Substitutions in a minibinder designed against flagellar protein FlbD

The target was flagellar protein FlbD from Bacillota, with the sequence: MIALTDVSGREFYLNCELIYRIDRSFDTIITLTDGKTLRVIEKETEIVEKVISYKRKIHSGFSEGEK

The starting minibinder had the sequence: SSPEEERRRRLLFSLLPIVNMVDAAFAAAKRGDEARIERLFSDMRAILRRNRPSMSPEQFAIDVEYIESTRRNVIAKLRQ

Structure prediction before any mutation:
């Protein structure tokens, strides 16, 4: 889950596996795999940073699940 | 807007495939596809090497450790 901010300033969490594409116009438009769209204030680079950081955390967590 | 900011943007978009290739490597381990795992990690290392001039020595070391520790975890998954 990554934290994002809608255009009203409200925070929400998104499963980044649902991201199909990210487009930039005046604000950032995230298209989900089901075709729904979200508008957020974060720039695409900020979203990419959050995805990389999140995935690295979960990838290192695999070793913590071992004895 | 600055040349430094644009360089960071290009680096981030160049490194994004690595985390997705790790996801693919874990999926390949579940299928027992060792050849796919080796190709994925070879490609990840190549991406990192191509981007080394754009990275501090500290950031490069962090990314190398991420790739190599992740490879150990993927191989452990393959062998269970």
């Amino acid at each position: 889950m990554i934290a994002l901010t809608d255009v009203s300033g409200r925070e929400f969490y998104l499963n980044c596996e649902l991201i199909y594409r990210i487009d930039r116009s005046f604000d950032t438009i995230i298209t989900l795999t089901d075709g729904k769209t979200l508008r957020v204030i974060e720039k695409e680079t900020e979203i990419v940073e959050k995805v990389i950081s999140y995935k690295r955390k979960i990838h290192s967590g695999f070793s913590e699940g071992e004895k | 807007s600055s040349p430094e900011e644009e360089r960071r943007r290009r680096l981030l978009f160049s490194l994004l495939p690595i985390v997705n290739m790790v996801d693919a490597a874990f999926a390949a381990a579940k299928r027992g596809d060792e050849a796919r795992i080796e190709r994925l990690f070879s490609d990840m290392r190549a991406i990192l090497r191509r981007n080394r001039p754009s990275m501090s020595p500290e950031q490069f070391a962090i990314d190398v450790e991420y790739i190599e520790s992740t490879r150990r975890n993927v191989i452990a998954k393959l062998r269970q």

All structures and changes in binding were predicted computationally, and none was confirmed by measurement.

The D63E+Y66N substitutions in binder helix 3 enhanced predicted affinity relative to the starting design. The longer E63 kept the salt bridge that D63 had made with target R56. Y66 had lain against target R56 and hydrogen bonded to target H59, whereas N66 only grazed R56. In helix 1, binder L12, L15 and L16 gained contacts with target T45, I52 and V51, respectively, while L16 lost target I52. This repacking may have outweighed the loss of the tyrosine contacts, though neither substitution could be credited alone. The variant became the current lead.

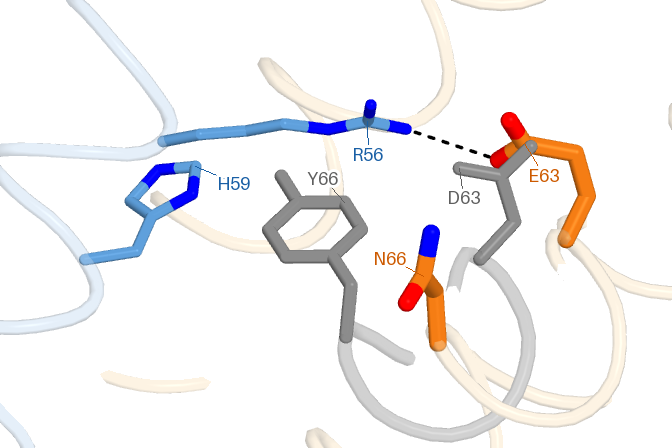
Y66N and D63E near target R56 and H59, with old side chains in gray, new ones in orange and target residues in blue. In every panel, a dashed line is a polar contact in that particular model; some don't hold up in repeat predictions, and the text doesn't count them.

With R9S+V19A, predicted binding became far worse than that of the current lead. In helix 1, R9 had formed a salt bridge with target E44 and touched target T45, while V19 had rested on target I52 and K55 and made a backbone hydrogen bond to target H59. The variant could not be placed reliably on the target. The shorter side chains probably gave up both a charge pair and nonpolar packing, and they were not kept.

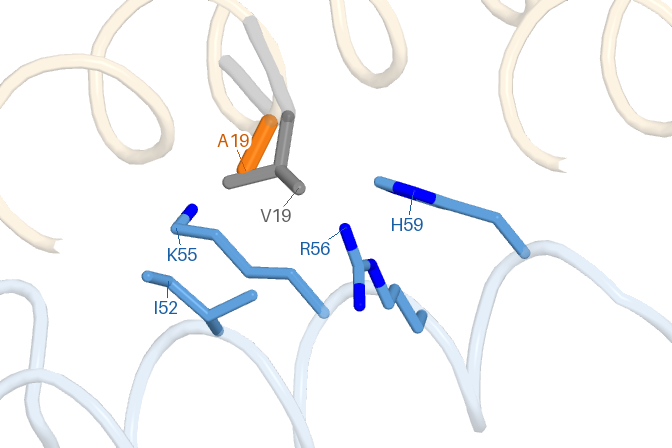
V19A with target I52, K55, R56 and H59.

When edited by V19T+V22A, the binder was expected to bind far less strongly, and the lead was retained. No dependable binding pose emerged. Threonine resembles valine in shape but would bring a hydroxyl beside the nonpolar target I52, while alanine would offer less surface where V22 had met target H59. Either change could have been responsible.

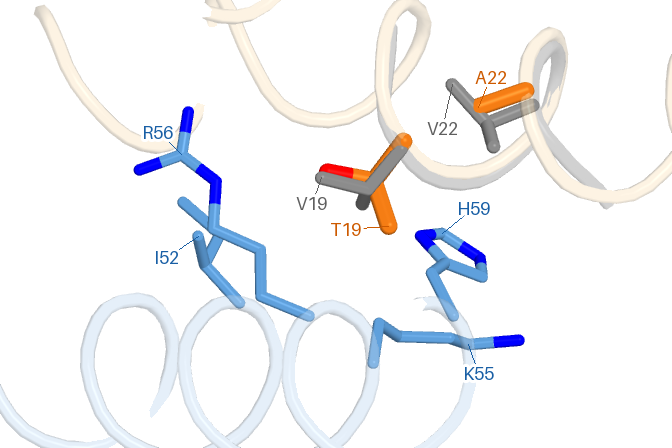
V19T+V22A laid onto the earlier design's pose, with target I52, K55, R56 and H59.

The A27P substitution was roughly neutral for predicted affinity and was not adopted. Neither residue at this helix 1 position made a stable target contact, although binder L16 lost its contact with target V51. Proline usually disrupts helices, but no clear cost to modelled binding appeared here.

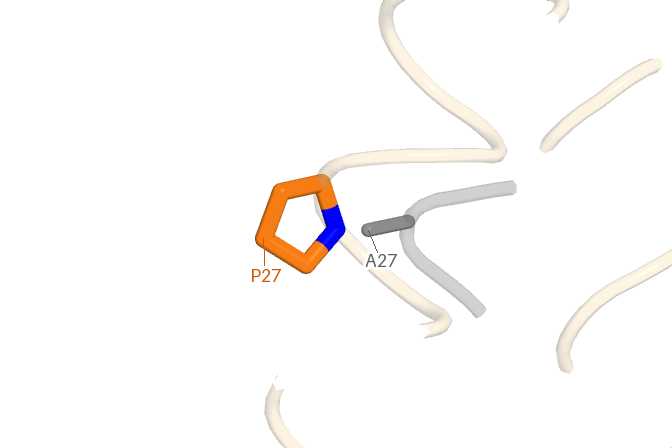
A27P, with no target residue near enough to be drawn.

For V19L+D23N, modelled binding deteriorated sharply, and the variant was set aside. In the lead, D23 of helix 1 formed a salt bridge with target K55 and a hydrogen bond to target H59, one turn from V19. The variant's position was too uncertain for contacts to be assigned. Asparagine lacks the charge needed for that salt bridge, and leucine may have fitted less well than valine against target I52 and K55.

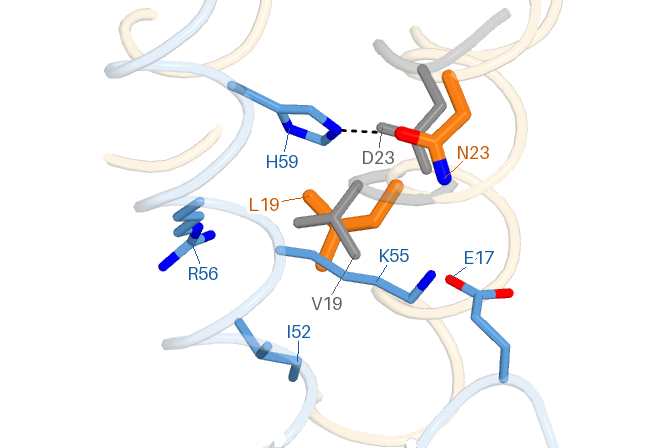
V19L+D23N with target E17, I52, K55, R56 and H59.

A binder carrying N20Y was predicted to bind about as strongly as the current lead. N20 in helix 1 had hydrogen bonded to target K55. The tyrosine instead lay against target V51 and K55, and binder D23 also gained packing against that lysine. Trading a polar bond for nonpolar contact appeared to be an even exchange, and N20 stayed.

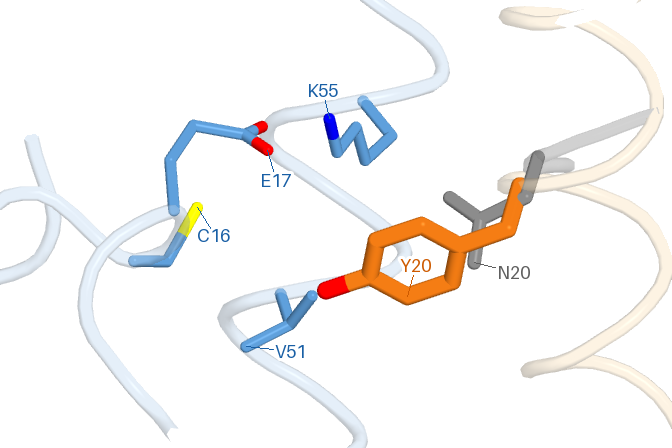
N20Y with target C16, E17, V51 and K55.

The D23E+A76L substitutions reduced predicted affinity and were dropped. E23 preserved the salt bridge with target K55 and lay against target K55 and H59, but it lost the hydrogen bond to H59 and sat near the negative charge of target E17. Position 76 in helix 3 had no persistent target contact in either form. The longer acid may have suited the site less well, although an indirect effect of A76L was not excluded.

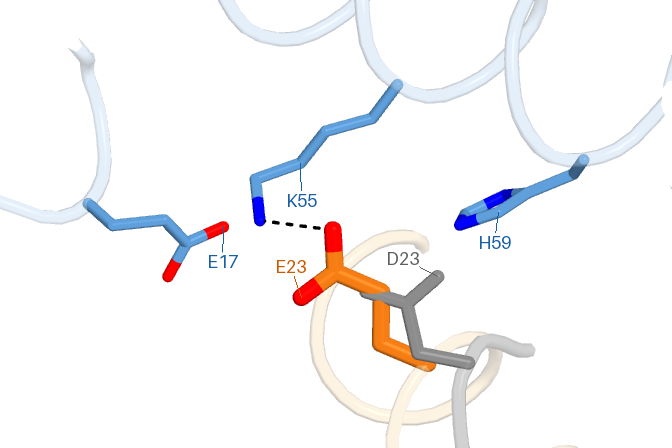
D23E with target E17, K55 and H59.

In the case of F13Y+A24V, both in helix 1, computed binding improved. Y13 retained the ring contacts of F13 with target E44 and V48 and added a hydrogen bond to E44, while position 24 did not steadily engage the target before or after. Target I52 gained contacts with binder L12 and L16 and lost its contact with binder V19. A hydroxyl donating to a carboxylate offered a plausible explanation, but F13Y was not tested alone. This variant became the current lead.

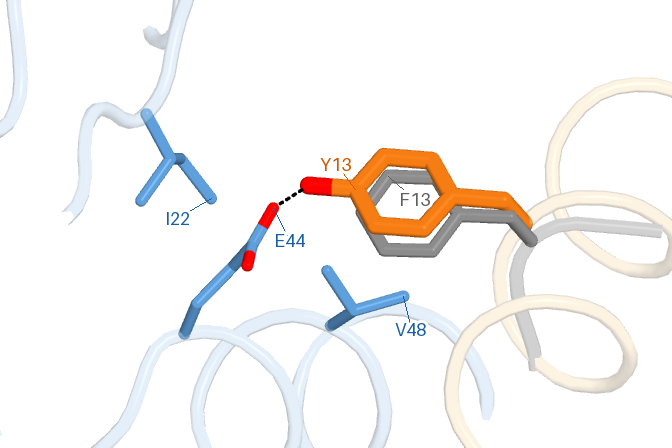
F13Y with target I22, E44 and V48.

Once edited by R9N+E63D, the binder was expected to bind much less strongly, and the lead stood. R9 and E63 had formed salt bridges with target E44 and R56, respectively, although R9 also lay near the like charge of target R24. The variant yielded no trustworthy pose. Because D63 had paired with target R56 in the starting design, and the R9S variant had also fared badly, loss of the arginine seemed the likelier cause.

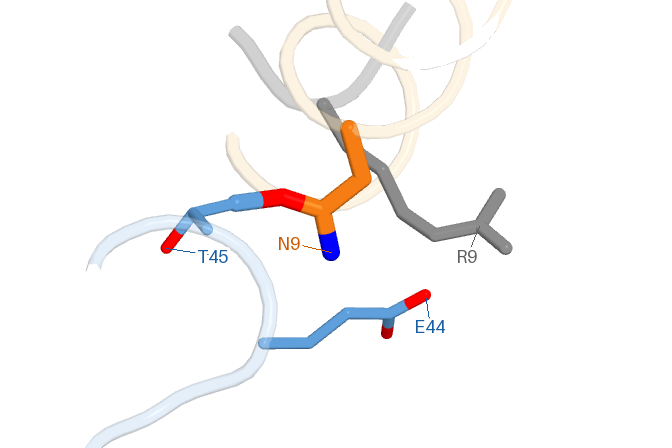
R9N with target E44 and T45.

The S42A substitution left predicted affinity essentially unchanged. Position 42 lay in helix 2, where neither serine nor alanine made a lasting target contact, so the hydroxyl apparently mattered little to binding. The substitution was not carried forward.

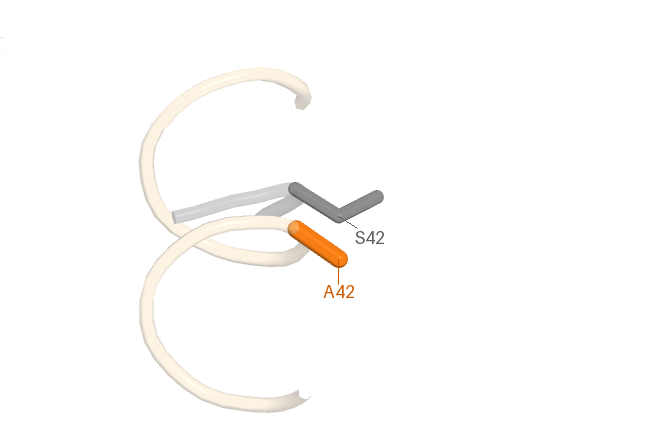
S42A, with no target residue close enough to be shown.

With P17R, predicted binding got better, and the variant became the current lead. Neither residue at this helix 1 position contacted the target consistently, so direct contacts did not explain the gain. Nearby, binder R9 shifted its packing from target T45 to E44, and binder V19 regained target I52 as binder L12 and L15 lost it. Removing a proline, which cannot donate a helical backbone hydrogen bond, may have let the helix seat more favorably.

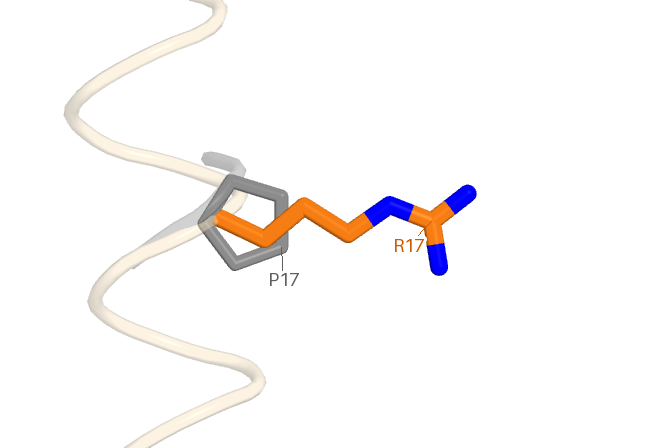
P17R, with no target residue within drawing distance.

A binder bearing L16F+D23L was predicted to bind far more weakly than the current lead and was discarded. L16 in helix 1 had nestled against target V48, V51 and I52, whereas F16 left V48 and reached target K55. L23 touched target H59 and F62 but lacked the aspartate's salt bridge and hydrogen bond. Binder V19 gained contacts with target R56 and H59, and binder R9 lost its packing against target E44. The added hydrophobic bulk may have shifted the helix without compensating for the lost polar bonds.

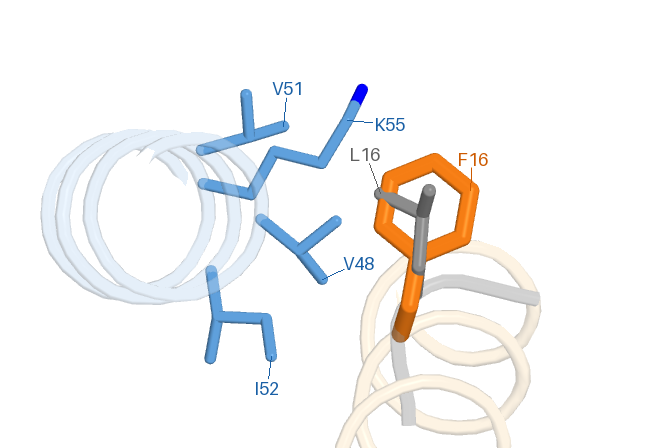
L16F with target V48, V51, I52 and K55.

The L12V substitution was about neutral with respect to computed affinity and was not retained. L12 in helix 1 had contacted target T45 and E49, while V12 contacted target V48 and E49. Binder R9 picked up target T45, binder D23 was no longer close to target E17, and binder N73 lost its packing against target S63. The position thus seemed to tolerate a smaller aliphatic side chain.

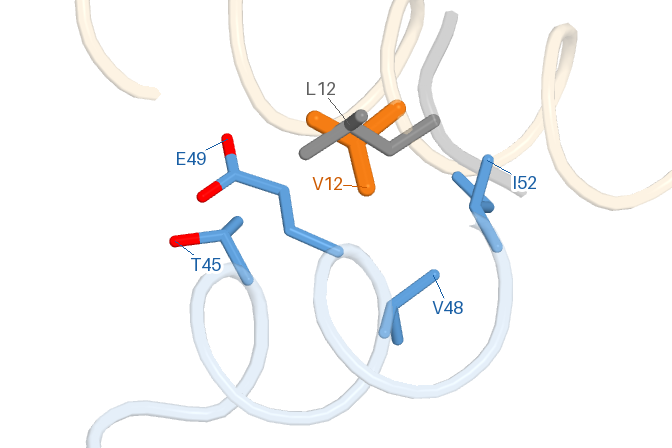
L12V with target T45, V48, E49 and I52.

For S1E+Y13L, modelled binding got worse, and the lead was kept. Position 1, in the binder's terminal loop, only brushed target R24 as either residue. L13 scarcely reached target E44 and V48, giving up both the packing and the hydrogen bond of Y13. The loss of the tyrosine was therefore the more probable cause.

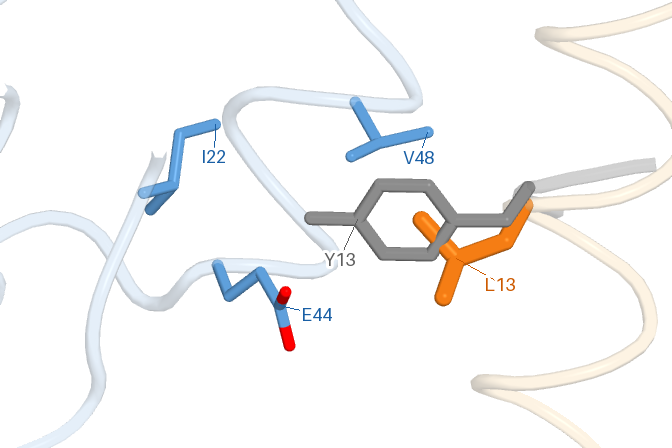
Y13L with target I22, E44 and V48.

When edited by V19D+D23G, the binder was expected to bind far less strongly, and neither substitution was kept. D19 abandoned target I52 and K55 for a salt bridge with target R56 and a backbone hydrogen bond to target H59. G23 lost the aspartate's bonds to target K55 and H59 and made only marginal contact with the latter. Binder L16 and N20 gained packing against target K55, and binder F26 against target S63. These additions apparently did not offset the losses, and glycine may also have loosened the helix.

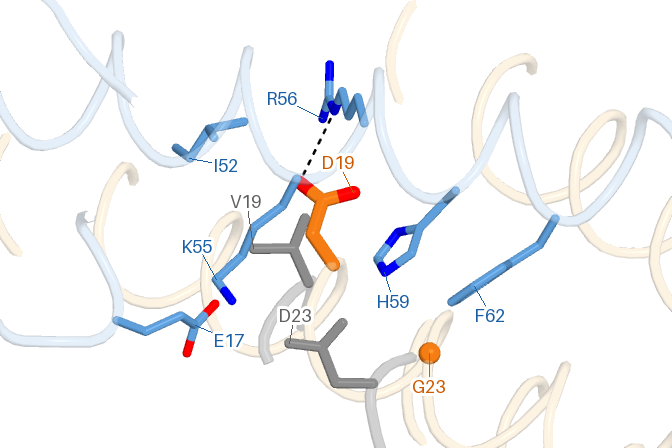
V19D+D23G with target E17, I52, K55, R56, H59 and F62.

The R31A+E68R substitutions had no appreciable effect on predicted affinity and were not adopted. Position 31 in helix 1 and position 68 in helix 3 lacked sustained target contacts both before and after, which was consistent with this outcome.

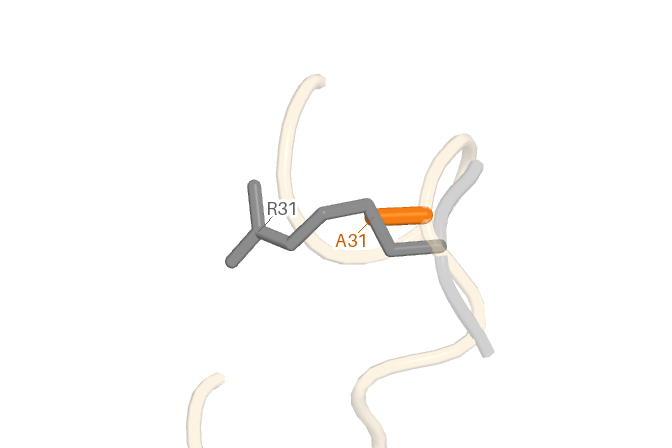
R31A, with no target residue near enough to appear.

The best design overall carried F13Y+P17R+A24V+D63E+Y66N. It was predicted to bind far better than the starting design, and its interface was modelled with confidence. Its sequence was: SSPEEERRRRLLYSLLRIVNMVDVAFAAAKRGDEARIERLFSDMRAILRRNRPSMSPEQFAIEVENIESTRRNVIAKLRQ

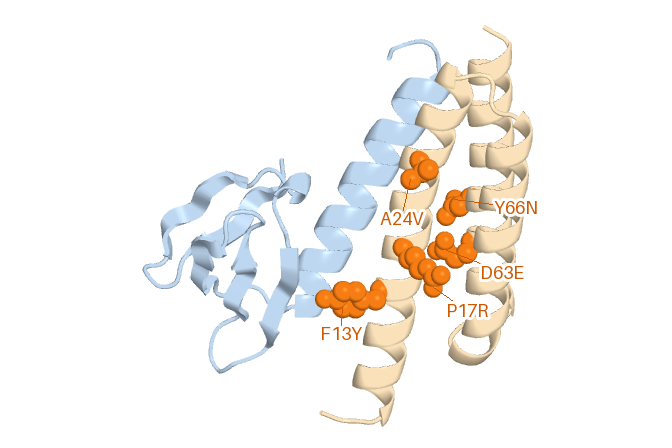
The whole final complex, with the target in pale blue, the binder in pale orange and side chains that differ from the start as orange spheres.

Taken together, the predictions favored a binder helix that laid moderately sized aliphatic side chains along the target's helical face, with L16 and V19 covering target V48, V51 and I52, and either leucine or valine at position 12. Beside these, they favored a ring able to donate a hydrogen bond, Y13, against target E44 and V48. Complementary charges surrounded this core, as binder R8 and R9 paired with target E49 and E44, and binder D23 and E63 with target K55 and R56. Binder N20 bonded to target K55, V22 and F26 covered target H59 and F62, and N73 met target S63.

The predictions also preferred arginine to proline at binder position 17, within the contacting stretch of helix 1, and did not require an aromatic residue at position 66. They disfavored every variant that replaced R9, V19 or D23, even conservatively, as well as those with leucine at 13 or phenylalanine at 16. Each of those variants held two substitutions, so the importance of any single position remained an inference, but the pattern argued for preserving the salt bridges and avoiding polarity, shrinkage or extra bulk at binder position 19.